Mutating a minibinder against a MerR family transcriptional regulator from Actinomycetes

Target sequence: MNDRLYSVEQVAERLGLHVRTIRNYVRDGRLNAVRIGKQYRIAQSDLEAFTGRPMPDPPDAASGPRRGEVSSIVEVEGVDRETADRVSTLLTSVSASPRPDGPPLSVRTVFDAERSRMKVVILGGLADTARMLDCLEGVLAP

Starting binder sequence: SSEEEKFIERIRPIAEFFIEIIKNSGDEKLVYAVRSQIIYMIKSKADGKFSKEVIDEVIELVEEAFEKFESQ

The two are predicted to dock like this:
């Protein structure tokens, strides 16, 4: 179980309260916190107990731009086994590389030799998915 | 020719995309495998369609891009 630790400032942002108010809650024992070095950290479970509501992992700072995640299924016809093997190997290589600042990019392929049909399943962020789809068109062109 | 230029311009963004993606992996074996697959793709697409000089030129451009990534 991953129980994220929040700073006092992060809790204040999440609750829309002044940082001093959160420090008072911690000092008065109304909000459980642990001291790590010179700073207090509040576990997500303790924050949820304090608010009486689930508090899933927020976006950092809740101030970044909106991020979208896309699930795409591409069906490709007229694909022979050699092309499917080459394309599959290349496309799935992106799943081995982490995306440092965005949603993960994952690609899976399924080849149906009897129908000469290939299915490409792409999961990733908006920008990565758009670029992958553009790339896929070029990779599959004769 | 115009067809050769169109071929090069189709390959370039594909190679650049995969190079950009795999450089974040820090995995030299993955880089080599992706490089080999891109070169194989170029040869497969160009078979019987373009001169050996055009094919070699495109492969050289891709290898130069990977060399910049692979330099230690």
């Amino acid at each position: 179980m991953n129980d994220r630790l929040y700073s006092v400032e992060q809790v204040a942002e999440r609750l829309g309260l002044h940082v001093r108010t959160i420090r008072n809650y911690v000092r008065d024992g109304r909000l459980n916190a642990v001291r790590i070095g010179k700073q207090y950290r509040i576990a997500q479970s303790d924050l949820e107990a304090f608010t009486g509501r689930p508090m899933p992992d927020p976006p950092d700072a809740a101030s970044g731009p909106r991020r979208g995640e896309v699930s795409s299924i591409v069906e490709v016809e007229g694909v022979d086994r050699e092309t499917a093997d080459r394309v599959s190997t290349l496309l799935t290589s992106v799943s081995a590389s982490p995306r440092p600042d965005g949603p993960p990019l994952s690609v899976r392929t399924v080849f149906d030799a009897e129908r000469s049909r290939m299915k490409v399943v792409i999961l990733g962020g908006l920008a990565d998915t758009a670029r992958m789809l553009d790339c896929l068109e070029g990779v599959l062109a004769p | 020719s115009s067809e050769e230029e169109k071929f090069i311009e189709r390959i370039r963004p594909i190679a650049e995309f995969f190079i950009e993606i795999i450089k974040n992996s820090g995995d030299e074996k993955l880089v080599y495998a992706v490089r080999s697959q891109i070169i194989y793709m170029i040869k497969s697409k160009a078979d019987g369609k373009f001169s050996k000089e055009v094919i070699d030129e495109v492969i050289e451009l891709v290898e130069e891009a990977f060399e910049k990534f692979e330099s230690q």

Every structure and outcome here is a computed prediction, and none rests on a binding measurement.

Round 1. Introduce K49R and what you get is no real shift in predicted binding. Lys49 sits in a loop of the binder, and arginine preserves its positive charge. The model cannot place the binder on the target reliably with either residue, so there are no contacts to compare. The starting design remains the incumbent.

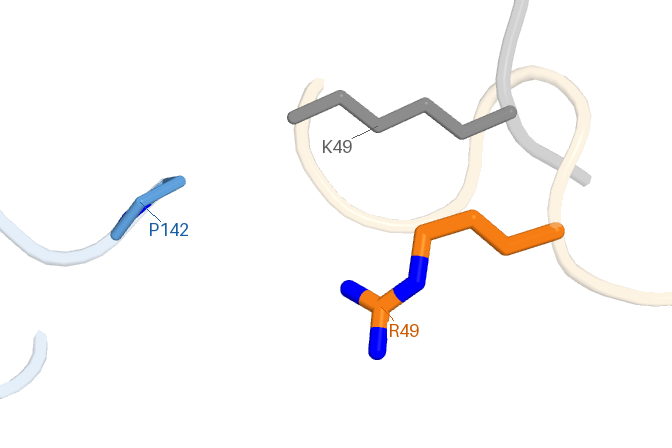
K49R near target Pro142, with the old side chain in gray, the new one in orange and target residues in blue. In every panel, a dashed line is a polar contact in that particular model; some don't hold up in repeat predictions, and the text doesn't count them.

Round 2. Swapped into the incumbent, R10Q is predicted to impair binding. The mutation replaces a positively charged residue in the binder's first helix with a shorter, neutral amide. The lost charge may matter, but both poses are too uncertain to tie the decline to any target residue. Arg10 stays.

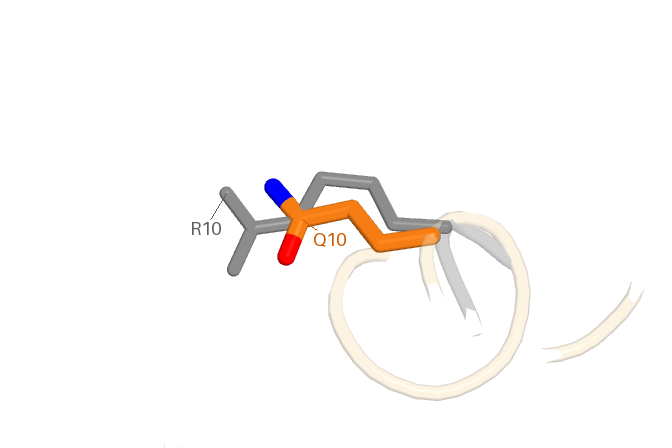
R10Q, with the old binder laid onto the new pose and no target residue close enough to draw.

Round 3. Against the target, the F17Q form is predicted to perform worse than the incumbent. An aromatic ring in the binder's first helix gives way to a polar side chain. Losing hydrophobic surface is a plausible cost, though neither version settles into a pose that could confirm it. Phe17 is retained.

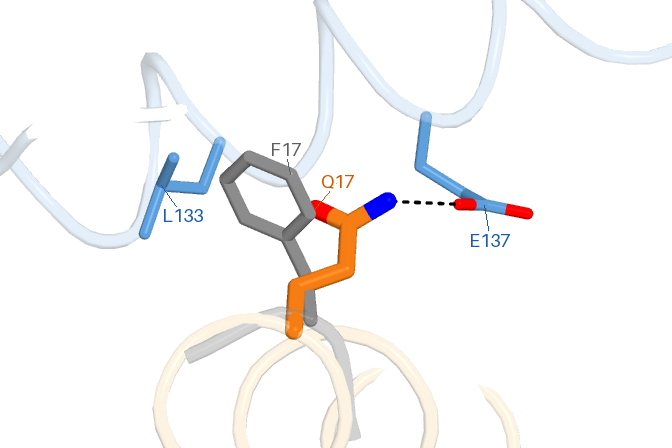
F17Q near target Leu133 and Glu137, with the old binder laid onto the new pose.

Round 4. The modeled complex suggests that Q37A loosens binding relative to the incumbent. Alanine cuts this side chain in the binder's second helix back to a methyl group, with little reach toward a partner. The binder's placement is still unresolved, so contacts cannot explain the result. Gln37 stays.

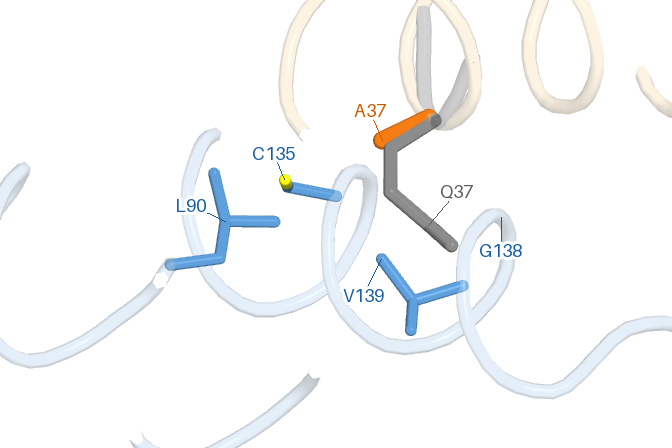
Q37A near target Leu90, Cys135, Gly138 and Val139, with the old binder laid onto the new pose.

Round 5. Introduce Y40W and what you get is an improvement in predicted binding. With Tyr40 in its second helix, the binder has no dependable pose. With Trp40 it has one, and the indole rests against Thr83 and Arg86 on a target helix. The broader ring system probably offers more surface to the threonine and the long arginine side chain, which may help anchor the binder. The Y40W design becomes the incumbent.

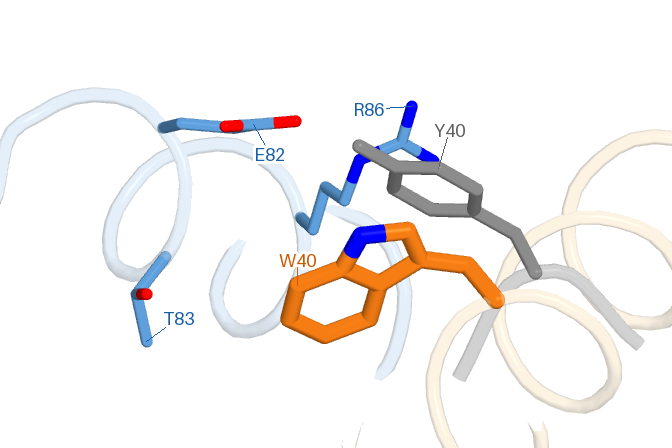
Y40W with target Glu82, Thr83 and Arg86.

Round 6. Swapped into the incumbent together, I21L and A33R boost predicted binding. In the binder's first helix, Ile21 lies against target Val94 and makes a backbone hydrogen bond to target Ser97. Leu21 gives up that bond, keeps Val94 and also reaches Arg99 and Leu105 in the target's loops. In the second helix, Ala33 has no lasting contact, whereas Arg33 extends to target Thr89.

Elsewhere, binder Phe18 now meets target Met132, and binder Glu20 forms a salt bridge with target Arg99. Leucine's different branching and arginine's length could each improve the fit, but their contributions cannot be separated. Both mutations are carried forward.

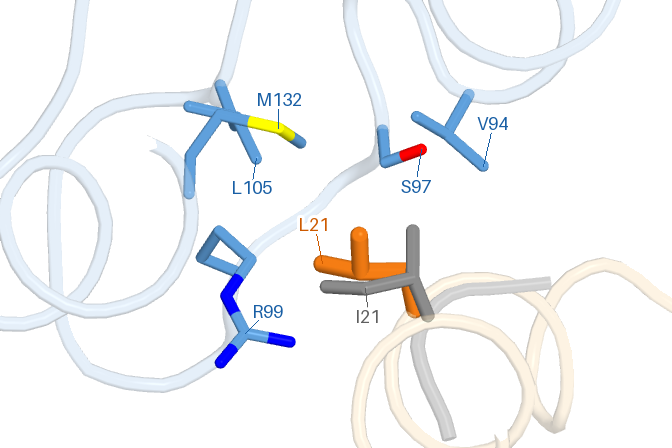
I21L with target Val94, Ser97, Arg99, Leu105 and Met132.

Round 7. Against the target, the S44K form is predicted to perform better than the incumbent. Ser44, in the binder's second helix, makes no persistent contact, and Lys44 only grazes target Glu82. The clearer changes are nearby: binder Trp40 gains packing and a hydrogen bond with Glu82, and binder Gln37 hydrogen-bonds to target Arg86. A positive charge near the glutamate may help seat this stretch of helix, so the benefit could be largely indirect. Lys44 joins the incumbent.

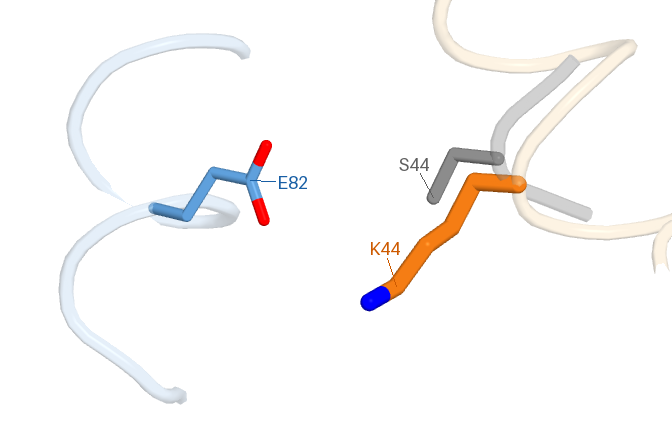
S44K with target Glu82.

Round 8. The modeled complex suggests that K45N loosens binding substantially. From the binder's second helix, Lys45 hydrogen-bonds to the backbone of target Gly138, Val139 and Ala141, and also lies against Val139. Asn45 retains only the bond to Val139. These target residues sit around the end of a helix, where free backbone carbonyls suit a lysine's positive tip, and asparagine probably lacks the reach and charge to substitute.

Other contacts shift too. Binder Arg33 leaves target Thr89, and binder Trp40 loses its hydrogen bond to target Glu82. Binder Arg10, Met41 and Lys44 pick up the target's Asp134 backbone, Val87 and Asp80 respectively, but these gains do not compensate. Lys45 stays.

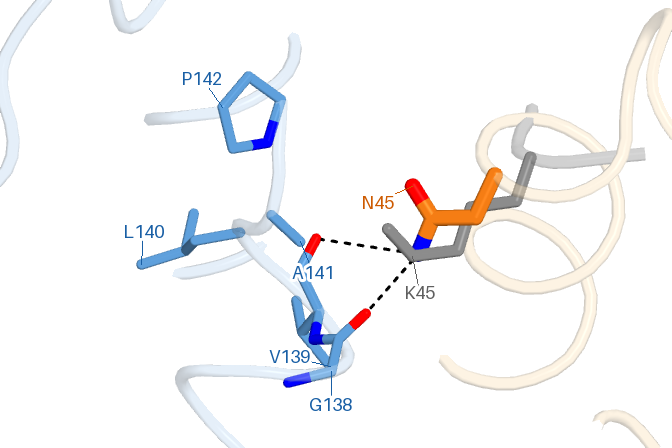
K45N with target Gly138, Val139, Leu140, Ala141 and Pro142.

Round 9. Introduce R33K and what you get is essentially unchanged predicted binding. Lysine lies against target Thr89 just as arginine does, suggesting that either long, flexible side chain can serve at this second-helix position. Binder Arg10 gains a hydrogen bond to the backbone of target Asp134 and a salt bridge with target Glu137, without a net benefit. The incumbent keeps Arg33.

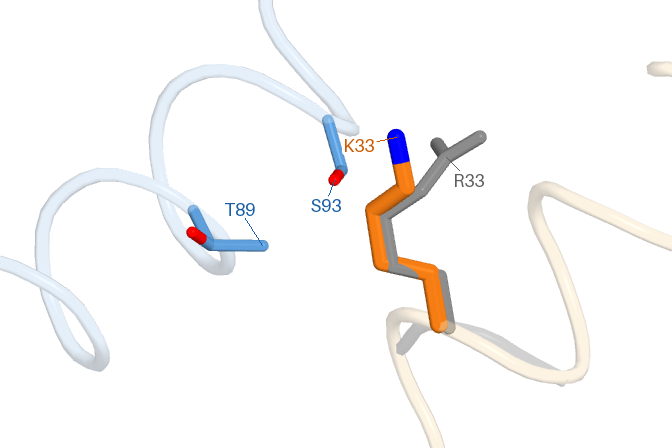
R33K with target Thr89 and Ser93.

Round 10. Swapped into the incumbent, F18A severely impairs predicted binding. Phe18 projects from the binder's first helix into a hydrophobic patch made of target Leu90, Leu91, Val94 and Met132. Alanine manages only a glancing contact with Val94, and the salt bridge between binder Glu20 and target Arg99 disappears as well.

Binder Val34 now touches target Ser93 and Val94, and the backbone of binder Leu21 bonds to target Ser97, but neither makes up the loss. The likely cause is that a methyl group leaves the patch mostly uncovered. Phe18 is retained.

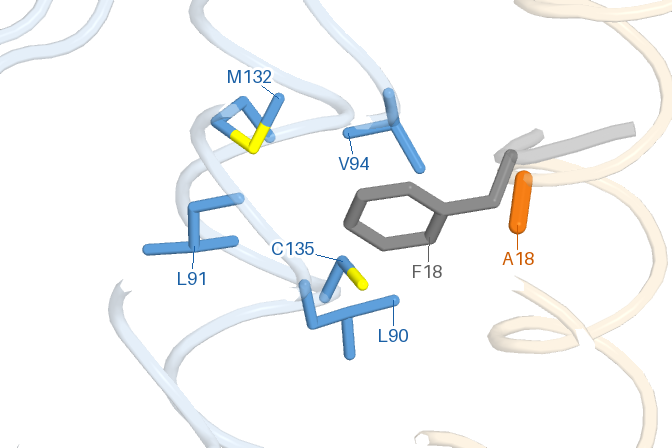
F18A with target Leu90, Leu91, Val94, Met132 and Cys135.

Round 11. Against the target, the Q37N form is predicted to perform on a par with the incumbent. Binder Gln37 hydrogen-bonds to target Arg86 and packs against Thr89 and Leu90. The shorter asparagine preserves the bond and the Leu90 contact, and packs against Arg86 in place of Thr89. Binder Arg33 also loses touch with Thr89. The position appears to tolerate modest shortening while Arg86 and Leu90 remain within reach. Gln37 stays.

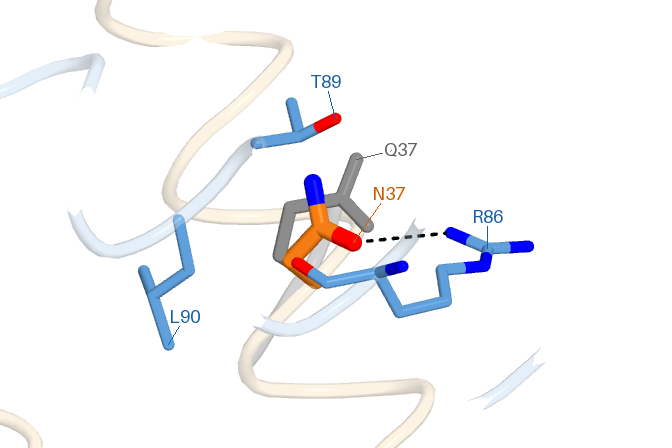
Q37N with target Arg86, Thr89 and Leu90.

Round 12. The modeled complex suggests that M41F and K49R together tighten binding. In the binder's second helix, Met41 contacts only target Val139, whereas Phe41 spans Arg86, Val87 and Val139, bridging two target helices. Loop position 49 has no sustained contact as either lysine or arginine. Binder Arg10 gains a hydrogen bond to the target's Asp134 backbone and a salt bridge with Glu137, while binder Ile14 loses target Val139.

The contacts point to the aromatic ring as the likelier contributor. However, K49R is tested alone only in round 1, without a reliable pose, so the gain belongs to the pair. Both mutations enter the incumbent.

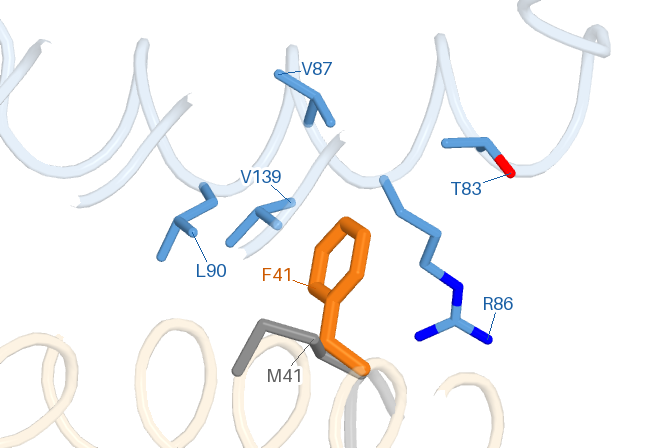
M41F with target Thr83, Arg86, Val87, Leu90 and Val139.

Round 13. Introduce Q37I and what you get is no appreciable shift in predicted binding. Isoleucine cannot make glutamine's hydrogen bond to target Arg86, but it packs against Arg86, Thr89 and Leu90. Binder Phe17 also gains target Leu105, and binder Phe41 gains target Thr83. Added packing may offset the missing bond. Read alongside the asparagine and alanine variants, this suggests that position 37 needs some bulk more than a particular polar group. The incumbent keeps Gln37.

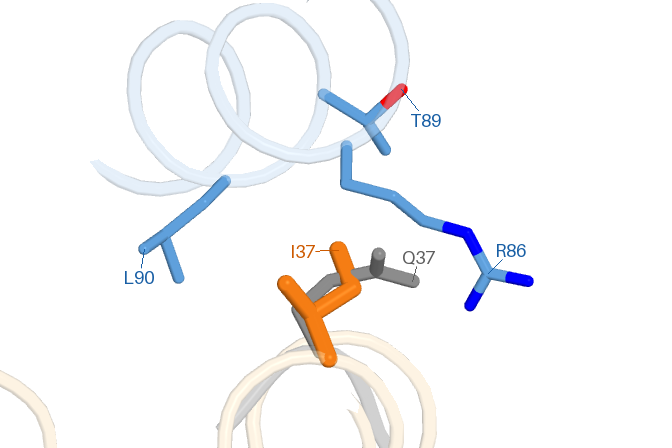
Q37I with target Arg86, Thr89 and Leu90.

Round 14. Swapped into the incumbent, I22Q is predicted to impair binding. Ile22, in the binder's first helix, just brushes target Val94, and Gln22 makes no stable contact. So small a difference at the interface hardly explains the decline. Isoleucine may help pack the binder's own helices together, though that is conjecture. Ile22 stays.

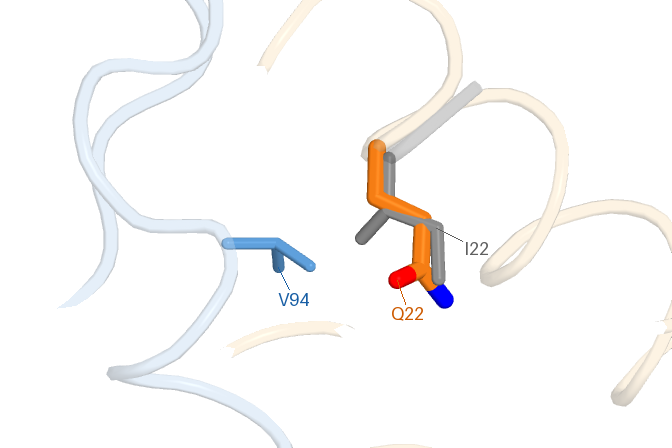
I22Q with target Val94.

Round 15. Against the target, the form carrying I22Q and N24D is predicted to perform worse than the incumbent. Binder position 22 again loses its light touch on target Val94, and loop position 24 makes no regular contact as asparagine or aspartate. The incumbent's hydrogen bond from binder Arg33 to target Ser93 is also lost. Since I22Q is unfavorable alone, it could account for the decline, and the added negative charge does not rescue it. Neither mutation is kept.

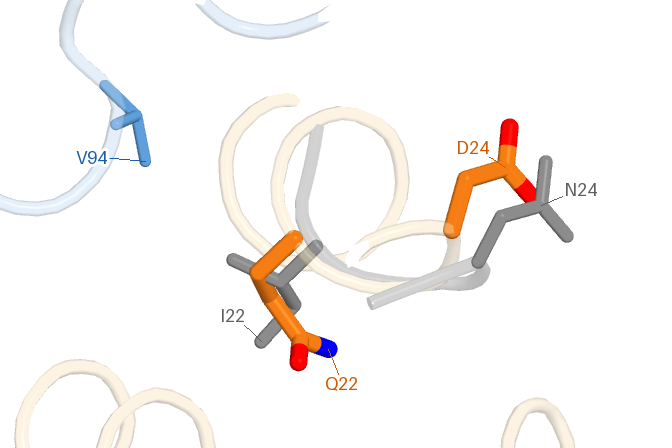
I22Q and N24D with target Val94.

Round 16. The modeled complex suggests that K23R leaves binding about where it is. Neither residue at this position in the binder's first helix engages the target consistently, and the charge is conserved, which probably explains the indifference. Lys23 stays.

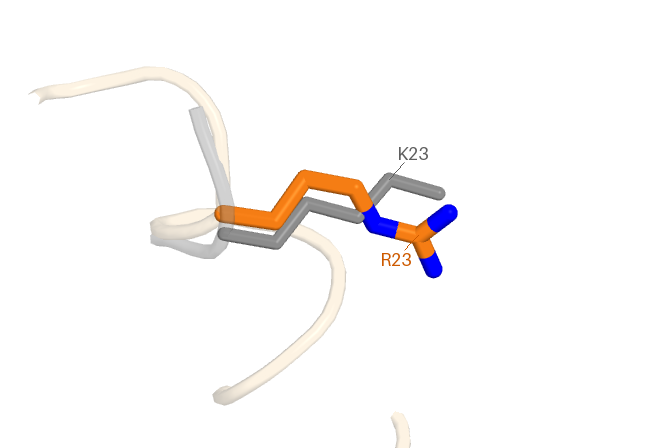
K23R, with no target residue close enough to draw.

The best design overall is the incumbent from round 12, carrying I21L, A33R, Y40W, M41F, S44K and K49R. It is predicted to bind far better than the starting design, and its modeled interface is confident.

Final binder sequence: SSEEEKFIERIRPIAEFFIELIKNSGDEKLVYRVRSQIIWFIKKKADGRFSKEVIDEVIELVEEAFEKFESQ

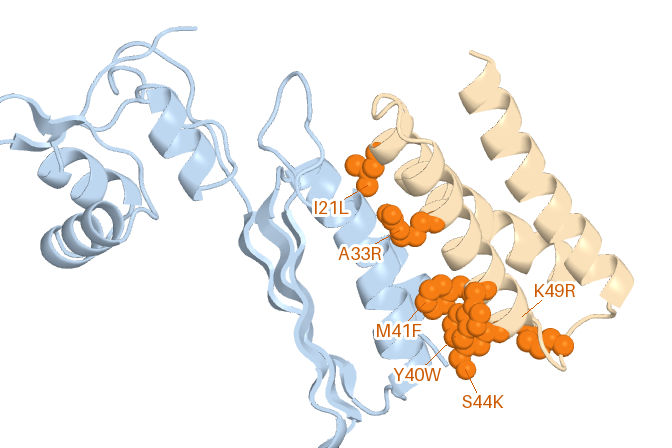
The whole final complex, with the target in pale blue, the binder in pale orange and side chains that differ from the start as orange spheres.

The predictions favor a binder that covers the target's hydrophobic surface with large side chains. On the binder's first helix, Phe18 is central, contacting target Leu90, Leu91, Val94, Met132 and Cys135. Beside it, binder Phe17 meets target Arg131, Met132 and Cys135, binder Ile14 meets target Cys135 and Gly138, and binder Leu21 reaches target Val94, Arg99 and Leu105. On the second helix, the favored design places Trp40 against target Glu82 and Arg86, and Phe41 across target Arg86, Val87 and Val139.

Around this core, the models favor long, charged side chains. Binder Lys45 matters most clearly, bonding to the target backbone at Gly138 and Ala141. Binder Arg10 pairs with target Asp134 and Glu137, and binder Glu20 with target Arg99 and Arg131. Lysine is also preferred over serine at binder position 44, despite little direct contact. There is more freedom at position 33, where arginine or lysine reaches target Thr89, and at position 37, where glutamine, asparagine or isoleucine can sit against target Arg86 and Leu90.

Above all, the predictions argue against shrinking binder Phe18 to alanine or replacing Lys45 with a short, neutral residue such as asparagine. They also disfavor glutamine at binder position 22 and, on the less certain evidence of designs without a reliable pose, glutamine at 10 or 17 and alanine at 37.